Mutations in a minibinder against an anuran fucolectin-like protein

The chemical problem at this site was to cover aromatic side chains and charges of both signs, mostly on loops, with a single helical surface. The target was a fucolectin-like protein from Anura, possibly one domain of it, and the minibinder had 72 residues. All structures and outcomes were computed, and no binding was tested by experiment.

Target sequence: MMGHFLASLLFLGALGTTLVDSYCVEKGKNMAPEGKPSQISTYHSYGKAHHAIDGNRDGVFRMQSCILTRSEKSPWWRVDLLEPRTIGAVVVTNRNDCCWDRLKGAEVRVGNDHMNENPVCGTITEAEPGLVTRLCCPGMVGRFVSIVVPDSDDLLNFCEVEIYPEGTEKKCV

Starting binder: NKREVALSFFKAHLPDITKSAAKDLQYIVMDIKPDTPERRKQFDELIEKIKKMKTKEEKIAEFKKFLDKLEQ

Backbone model:
Amino acid sequence: MMGHFLASLLFLGALGTTLVDSYCVEKGKNMAPEGKPSQISTYHSYGKAHHAIDGNRDGVFRMQSCILTRSEKSPWWRVDLLEPRTIGAVVVTNRNDCCWDRLKGAEVRVGNDHMNENPVCGTITEAEPGLVTRLCCPGMVGRFVSIVVPDSDDLLNFCEVEIYPEGTEKKCV
Amino acid sequence: NKREVALSFFKAHLPDITKSAAKDLQYIVMDIKPDTPERRKQFDELIEKIKKMKTKEEKIAEFKKFLDKLEQ
């Protein structure tokens, strides 16, 4: 009995060693504001797609700072950067007033397919109120940056996306 | 104008409200008048009543009555 518990714990410990205490440090000019945003649907005019790239990081939805889709299967938001760009970092600011858990499991995708069938830069695994997720996308080039919540049936909301040409992973300690 | 925001959120929700979408509506309604256990129960009862109605017009009228009572 004891040996089976230890084997399970060793399995979890091995996973922990791949999650180095590090974060992405973005560098360069935020490219998102120059892009053309869209989303699968818009629930209300307060939640239009362009709110994610207008430079307003306020996490309170009624301040018109966030996007909000209708309830959709695998809901998505996308920005067209108008030409392929080197994408080094993507920074996503979550909603702070309600419903922040909707972002959990969202994939940030980078590529040239306008139907969002693009390689995954990273997954938003934590969805706390107002949490800022910083993802490094080393070696990725794409015209489209999208946020997709696969295999879900819900609304999508968040308040800002920033897209930088450079991103460097740094250790916290 | 908080009333107008709440009404437009409700209309965008039609014809059928999901449990997740009701959270947004409830939060918006709370901006008109602070939540209490009694108001939360009244909101839940409203949502269940509206689900049983046949037309968008009936649902809108019922939500407007709720807002009128809330704003007293």
């Amino acid at each position: 009995m004891m040996g089976h518990f230890l084997a399970s714990l060793l399995f979890l410990g091995a996973l922990g060693t791949t999650l180095v205490d590090s974060y992405c440090v973005e560098k360069g000019k935020n490219m998102a504001p120059e892009g053309k945003p869209s989303q699968i649907s818009t629930y209300h005019s307060y939640g239009k797609a362009h709110h994610a790239i207008d430079g307003n990081r306020d996490g309170v939805f009624r301040m018109q700072s966030c996007i909000l889709t209708r309830s959709e299967k695998s809901p998505w938001w996308r920005v067209d950067l108008l030409e392929p760009r080197t994408i080094g970092a993507v920074v996503v600011t979550n909603r702070n007033d309600c419903c922040w858990d909707r972002l959990k499991g969202a994939e940030v995708r980078v590529g040239n397919d306008h139907m969002n069938e693009n390689p995954v830069c990273g997954t938003i695994t934590e969805a706390e109120p107002g949490l800022v997720t910083r993802l490094c996308c080393p070696g990725m080039v794409g015209r489209f940056v999208s946020i997709v919540v696969p295999d879900s049936d819900d609304l999508l909301n968040f308040c800002e996306v920033e897209i930088y040409p450079e991103g460097t992973e740094k250790k916290c300690v | 104008n908080k009333r107008e925001v709440a009404l437009s959120f409700f209309k965008a929700h039609l014809p059928d409200i999901t449990k997740s979408a009701a959270k947004d509506l409830q939060y918006i309604v709370m901006d008109i008048k602070p939540d209490t256990p009694e108001r939360r129960k009244q909101f839940d009862e409203l949502i269940e009543k509206i689900k049983k109605m046949k037309t968008k017009e009936e649902k809108i009228a019922e939500f407007k009555k709720f807002l009128d009572k809330l704003e007293q």

Binder helix 1 faced target Tyr43, His44, Tyr46 and Phe61, while helix 2 faced a more charged region including target Arg62, Arg95 and Arg102. Each candidate was made from, and compared with, the best design so far, called the baseline.

(1) F9W and D31N were made together. Binder Phe9 had packed against target Tyr43, His44, Phe61 and Leu68, and binder Asp31 had formed a salt bridge with target Arg62. The candidate underperformed in silico, with no reliable docking geometry. Tryptophan's bulk or the lost charge could have been responsible.

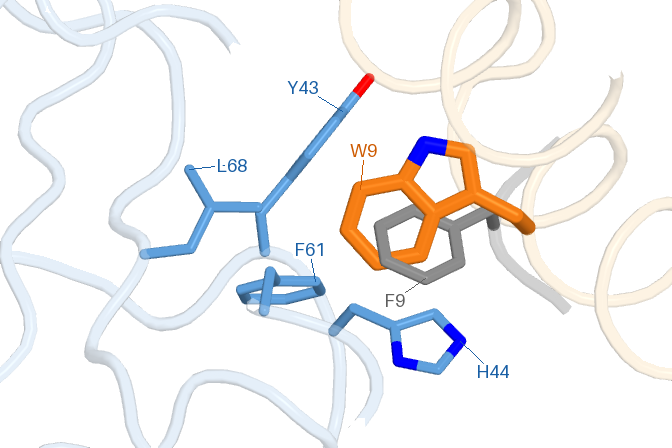
F9W beside target Tyr43, His44, Phe61 and Leu68, with the old side chain gray, the new one orange and target residues blue. These views use one predicted model apiece and draw its polar contacts as dashes; the discussion ignores those that don't recur across predictions.

(2) A12S added a hydroxyl to an alanine that lay against target Tyr43 and made a backbone hydrogen bond with target Arg70. The result was a poorer predicted binder that could not be confidently placed. Serine's polarity or lower helix propensity may explain this.

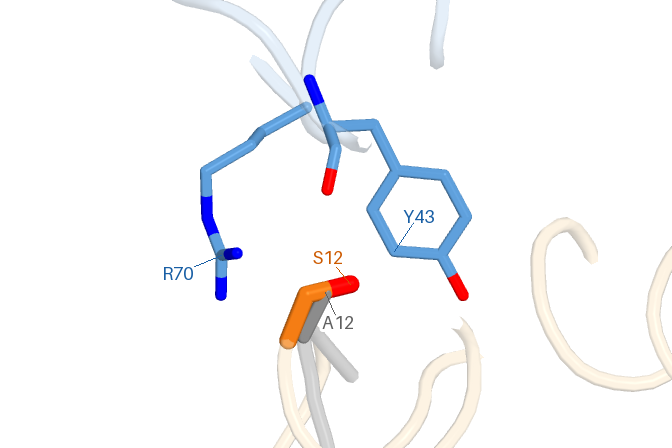
A12S, overlaid on the earlier pose, near target Tyr43 and Arg70.

(3) V5I and V29A changed two valines, the first resting on target Tyr46 and the second lacking steady target contact. This candidate outperformed the starting design in silico and became the baseline. Ile5 still met Tyr46 and Ala29 remained out of steady contact, so the contacts did not explain the gain.

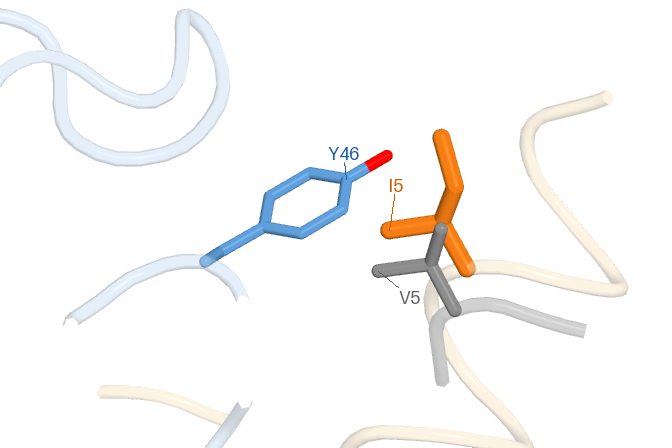
V5I beside target Tyr46.

(4) S8Q lengthened a serine that hydrogen-bonded to target His44. By the model, binding became far less likely, and no dependable pose emerged. Glutamine probably placed its polar group too far out for a spacing that suited serine.

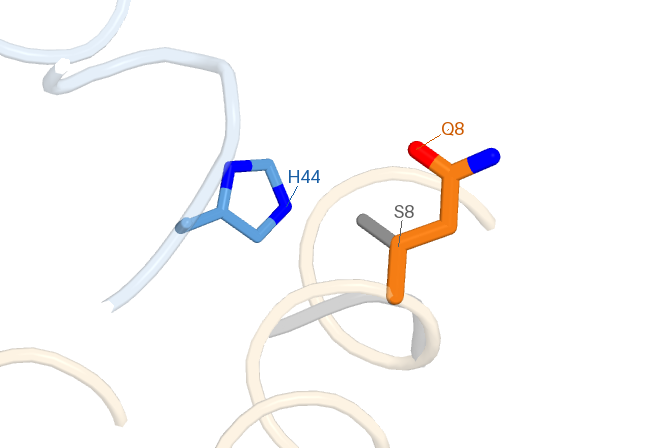
S8Q, overlaid on the earlier pose, near target His44.

(5) D31L replaced the aspartate paired with target Arg62. The candidate underperformed badly in silico and lacked a credible pose. Leucine could offer packing but no negative charge, suggesting that the salt bridge was the important part of this contact.

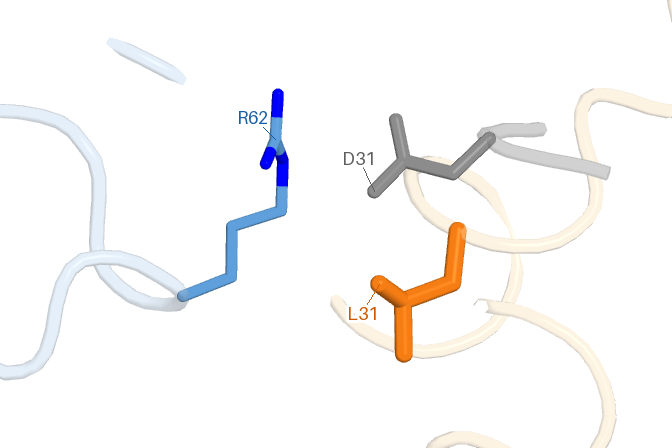
D31L, overlaid on the earlier pose, near target Arg62.

(6) F9M exchanged the ring, which in this baseline packed against target His44 and Phe61, for a flexible chain. Predicted binding was essentially unchanged, and the baseline stood. Met9 kept both contacts and also reached target Tyr43, so an aromatic ring appeared unnecessary.

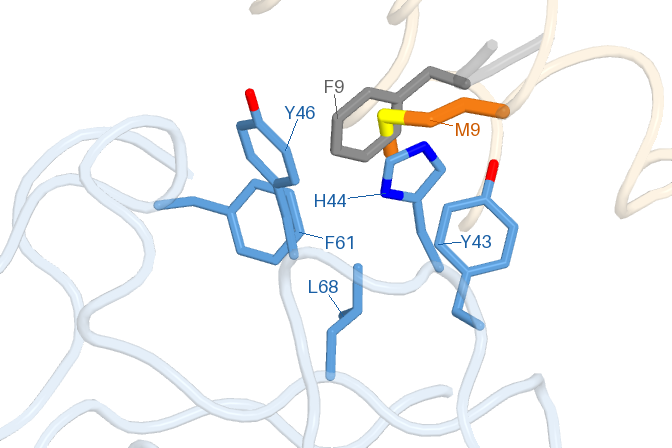
F9M among target Tyr43, His44, Tyr46, Phe61 and Leu68.

(7) Y27A removed a ring lying against target Asp97 and Cys98. The candidate matched the baseline in silico and was not adopted. Ala27 touched only Cys98, implying that packing on Asp97 contributed little.

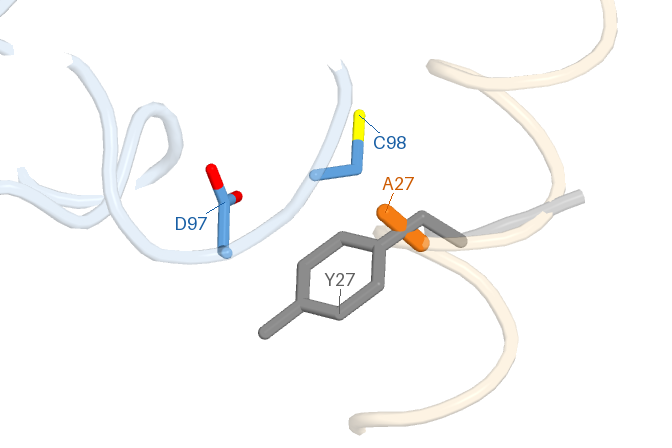
Y27A beside target Asp97 and Cys98.

(8) F9M was combined with I28Q. Phe9 had contacted target His44 and Phe61, while Ile28 had only grazed target Arg62. The pair gave a poorer predicted binder. Met9 added packing and a backbone hydrogen bond with target Tyr43, and Gln28 skimmed Phe61 and Arg62. Binder Lys23 gained a salt bridge to target Asp101, but binder Lys2 approached the like-charged Arg62. Since F9M alone had been neutral, the polar Gln28 was the likelier cause.

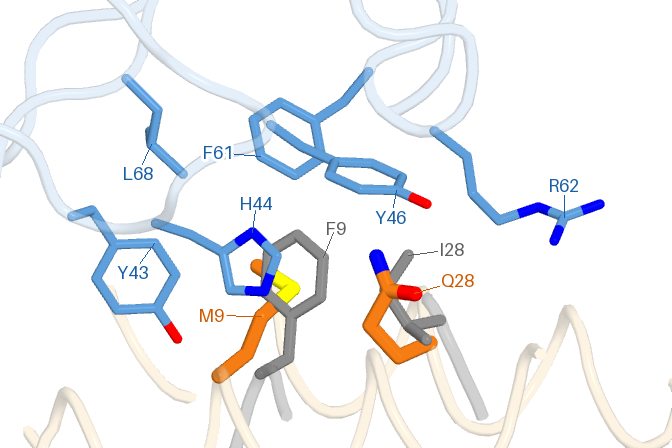
F9M and I28Q with target Tyr43, His44, Phe61 and Arg62.

(9) F9M and Y27A together removed the rings that met target His44 and Phe61, and Asp97 and Cys98, respectively. The candidate was more likely to bind, by the model, and both mutations entered the baseline. Met9 added packing and a backbone hydrogen bond with target Tyr43, while Ala27 kept Cys98. Binder Ile28 now packed on target Arg62, although binder Lys2 also neared that positive charge. Neither mutation had helped alone, so removing both rings may have let the helices settle differently.

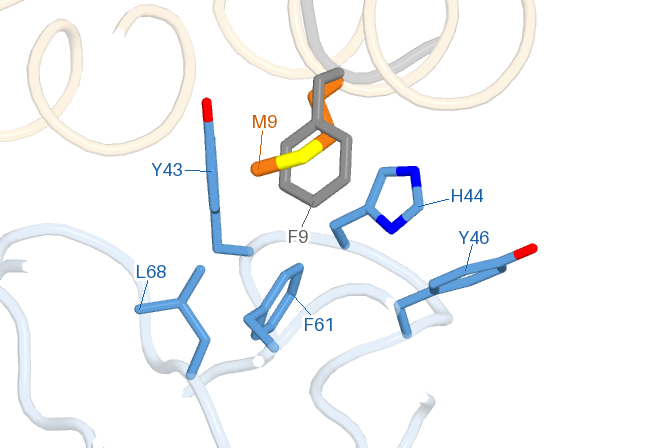
F9M among target Tyr43, His44, Tyr46, Phe61 and Leu68.

(10) I5V restored the original residue where isoleucine lay against target Tyr46. It made no appreciable difference in silico, and Ile5 was retained. Valine also packed on Tyr46, so either branched hydrophobic side chain seemed adequate.

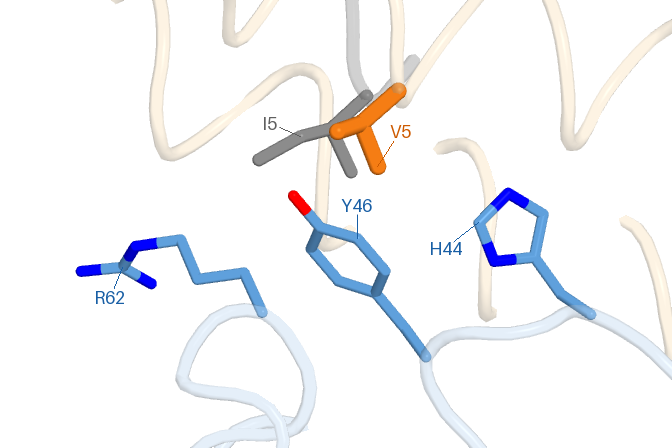
I5V near target His44, Tyr46 and Arg62.

(11) I5K put a charge at the same contact with target Tyr46. This was a much poorer predicted binder, for which no trustworthy pose was obtained. Lysine probably disrupted the nonpolar packing and may have been repelled by nearby target Arg62.

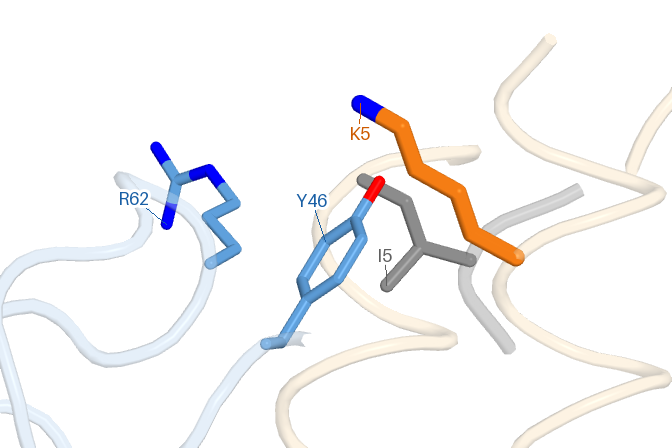
I5K near target Tyr46 and Arg62.

(12) A27V enlarged the alanine touching target Cys98. Predicted binding stayed about level, and Ala27 was kept. Valine also reached target Asp97, but binder Met9 lost its backbone hydrogen bond to target Tyr43 and binder Ile28 stopped packing on target Arg62. These changes may have offset each other.

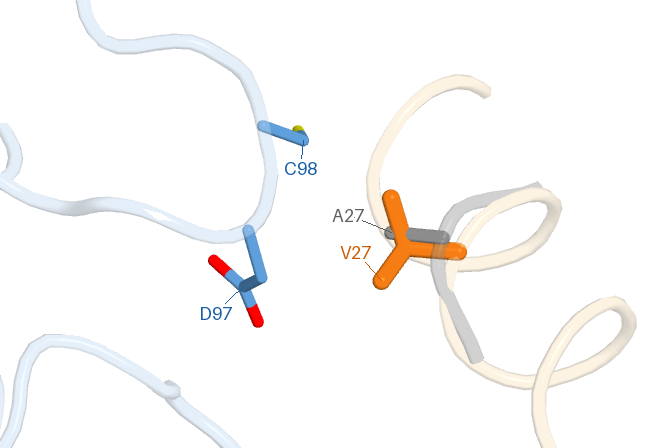
A27V beside target Asp97 and Cys98.

(13) D24E extended the aspartate that formed salt bridges with target Arg95 and Arg102. The candidate underperformed in silico. Glu24 kept those bridges and touched target Leu68, but binder Ala21 and Ile28 lost their packing on target Leu155 and Arg62, respectively. The extra methylene may have displaced helix 2.

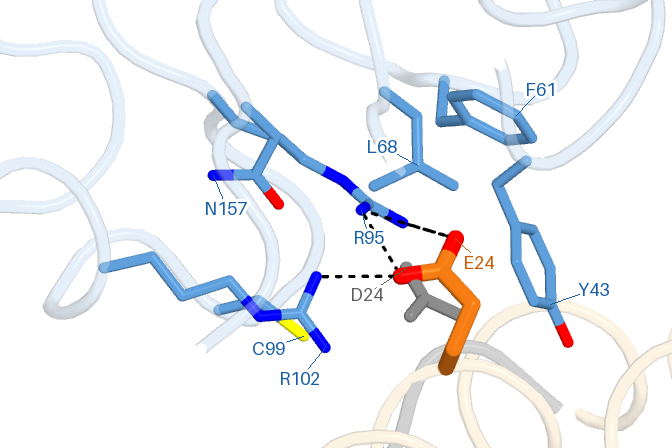
D24E near target Leu68, Arg95 and Arg102.

(14) K23R replaced a lysine in only marginal contact with target Cys98, Cys99, Asp101 and Arg102. A better predicted binder resulted and became the baseline. Arg23 packed on Cys99 and formed a salt bridge with Asp101, and binder Lys2 gained packing on target Arg62. The longer reach and broad guanidinium group apparently outweighed the proximity of positively charged Arg102.

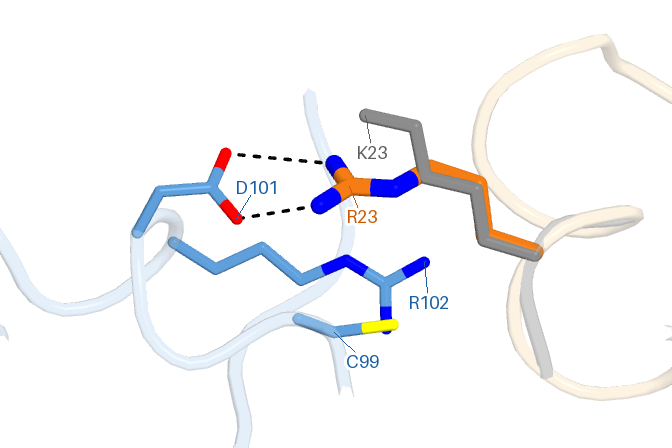
K23R beside target Cys99, Asp101 and Arg102.

(15) H13F replaced a histidine that both packed against and hydrogen-bonded to target Tyr43. The candidate outperformed the baseline in silico, and the mutation was carried forward. Phe13 packed on Tyr43 and target Leu68, although binder Met9 stopped packing on Tyr43 and binder Ala12 lost its backbone bond to target Arg70. Nonpolar coverage here seemed worth more than the hydrogen bonds.

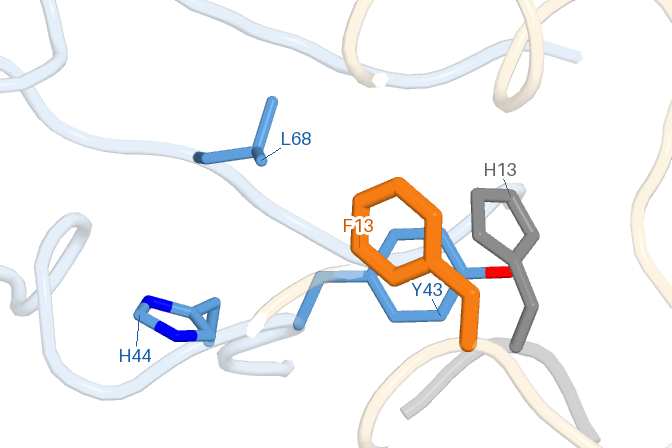
H13F near target Tyr43, His44 and Leu68.

(16) A12P changed the alanine that now rested on target His44. The model judged this candidate less likely to bind. Pro12 and binder Met9 packed on target Tyr43, but binder Phe13 lost Tyr43 and Leu68, and binder Ile5 lost target Arg62. Proline lacks the amide hydrogen a helix needs and probably distorted helix 1.

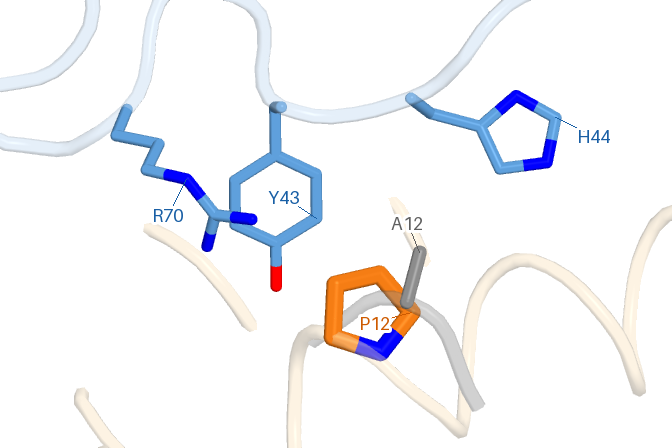
A12P near target Tyr43, His44 and Arg70.

(17) S8N and D24E lengthened the serine bonded to target His44 and the aspartate contacting target Leu68, Arg95 and Arg102. In silico, the combination underperformed. Both new residues kept these contacts, but binder Phe13 lost Leu68 and binder Ser20 lost a side-chain hydrogen bond to Arg102. D24E had already been unfavorable alone, leaving the effect of S8N unresolved.

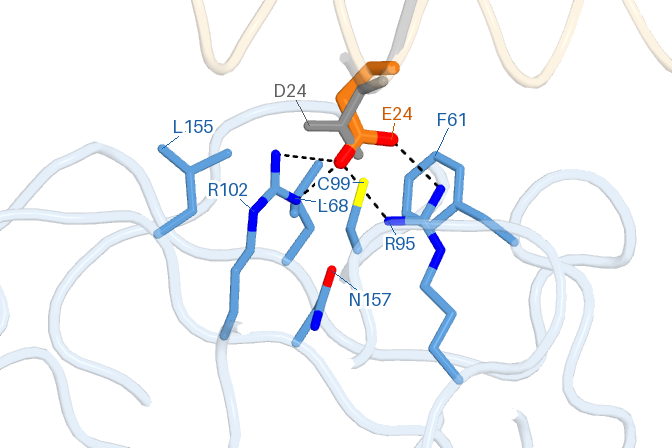
D24E near target Leu68, Arg95 and Arg102.

(18) D24K reversed the charge that paired with target Arg95 and Arg102. The candidate was far less likely to bind, by the model, and could not be docked with confidence. Lysine presumably turned attraction to the arginines into repulsion.

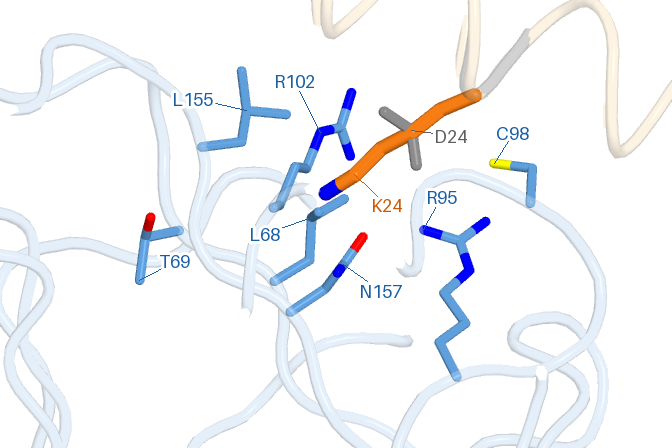
D24K, overlaid on the earlier pose, near target Leu68, Arg95 and Arg102.

The best design overall was candidate 15, carrying V5I, F9M, H13F, K23R, Y27A and V29A. It was a far better predicted binder than the starting design, with a confidently modelled interface.

Final binder: NKREIALSMFKAFLPDITKSAARDLQAIAMDIKPDTPERRKQFDELIEKIKKMKTKEEKIAEFKKFLDKLEQ

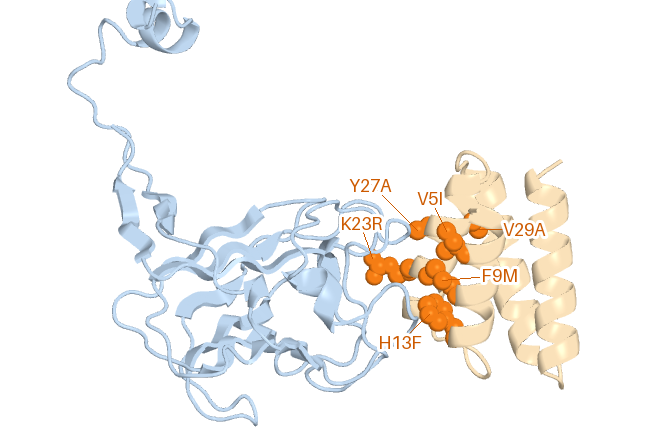
The final complex, with the target pale blue, the binder pale orange and side chains that differ from the start as orange spheres.

On binder helix 1, the predictions favored nonpolar side chains against the target's aromatic residues: isoleucine or valine at position 5 on Tyr46, methionine at 9 on His44 and Phe61, and phenylalanine at 13 on Tyr43 and Leu68. Small residues suited positions 8 and 12, with serine hydrogen-bonding to target His44 and alanine packing against it.

On helix 2, they favored complementary charges of suitable length: aspartate at 24 for target Arg95 and Arg102, aspartate at 31 for Arg62, and arginine at 23 for Asp101. Binder Ser20 hydrogen-bonded to target Arg102 and Asp154 but was never varied. Alanine or valine sufficed at 27, where shrinking the side chain helped only alongside Met9, and isoleucine appeared preferable to glutamine at 28. The clearest predicted liabilities were lysine at 5 or 24, glutamine at 8 and leucine at 31, followed by glutamate at 24 and serine or proline at 12.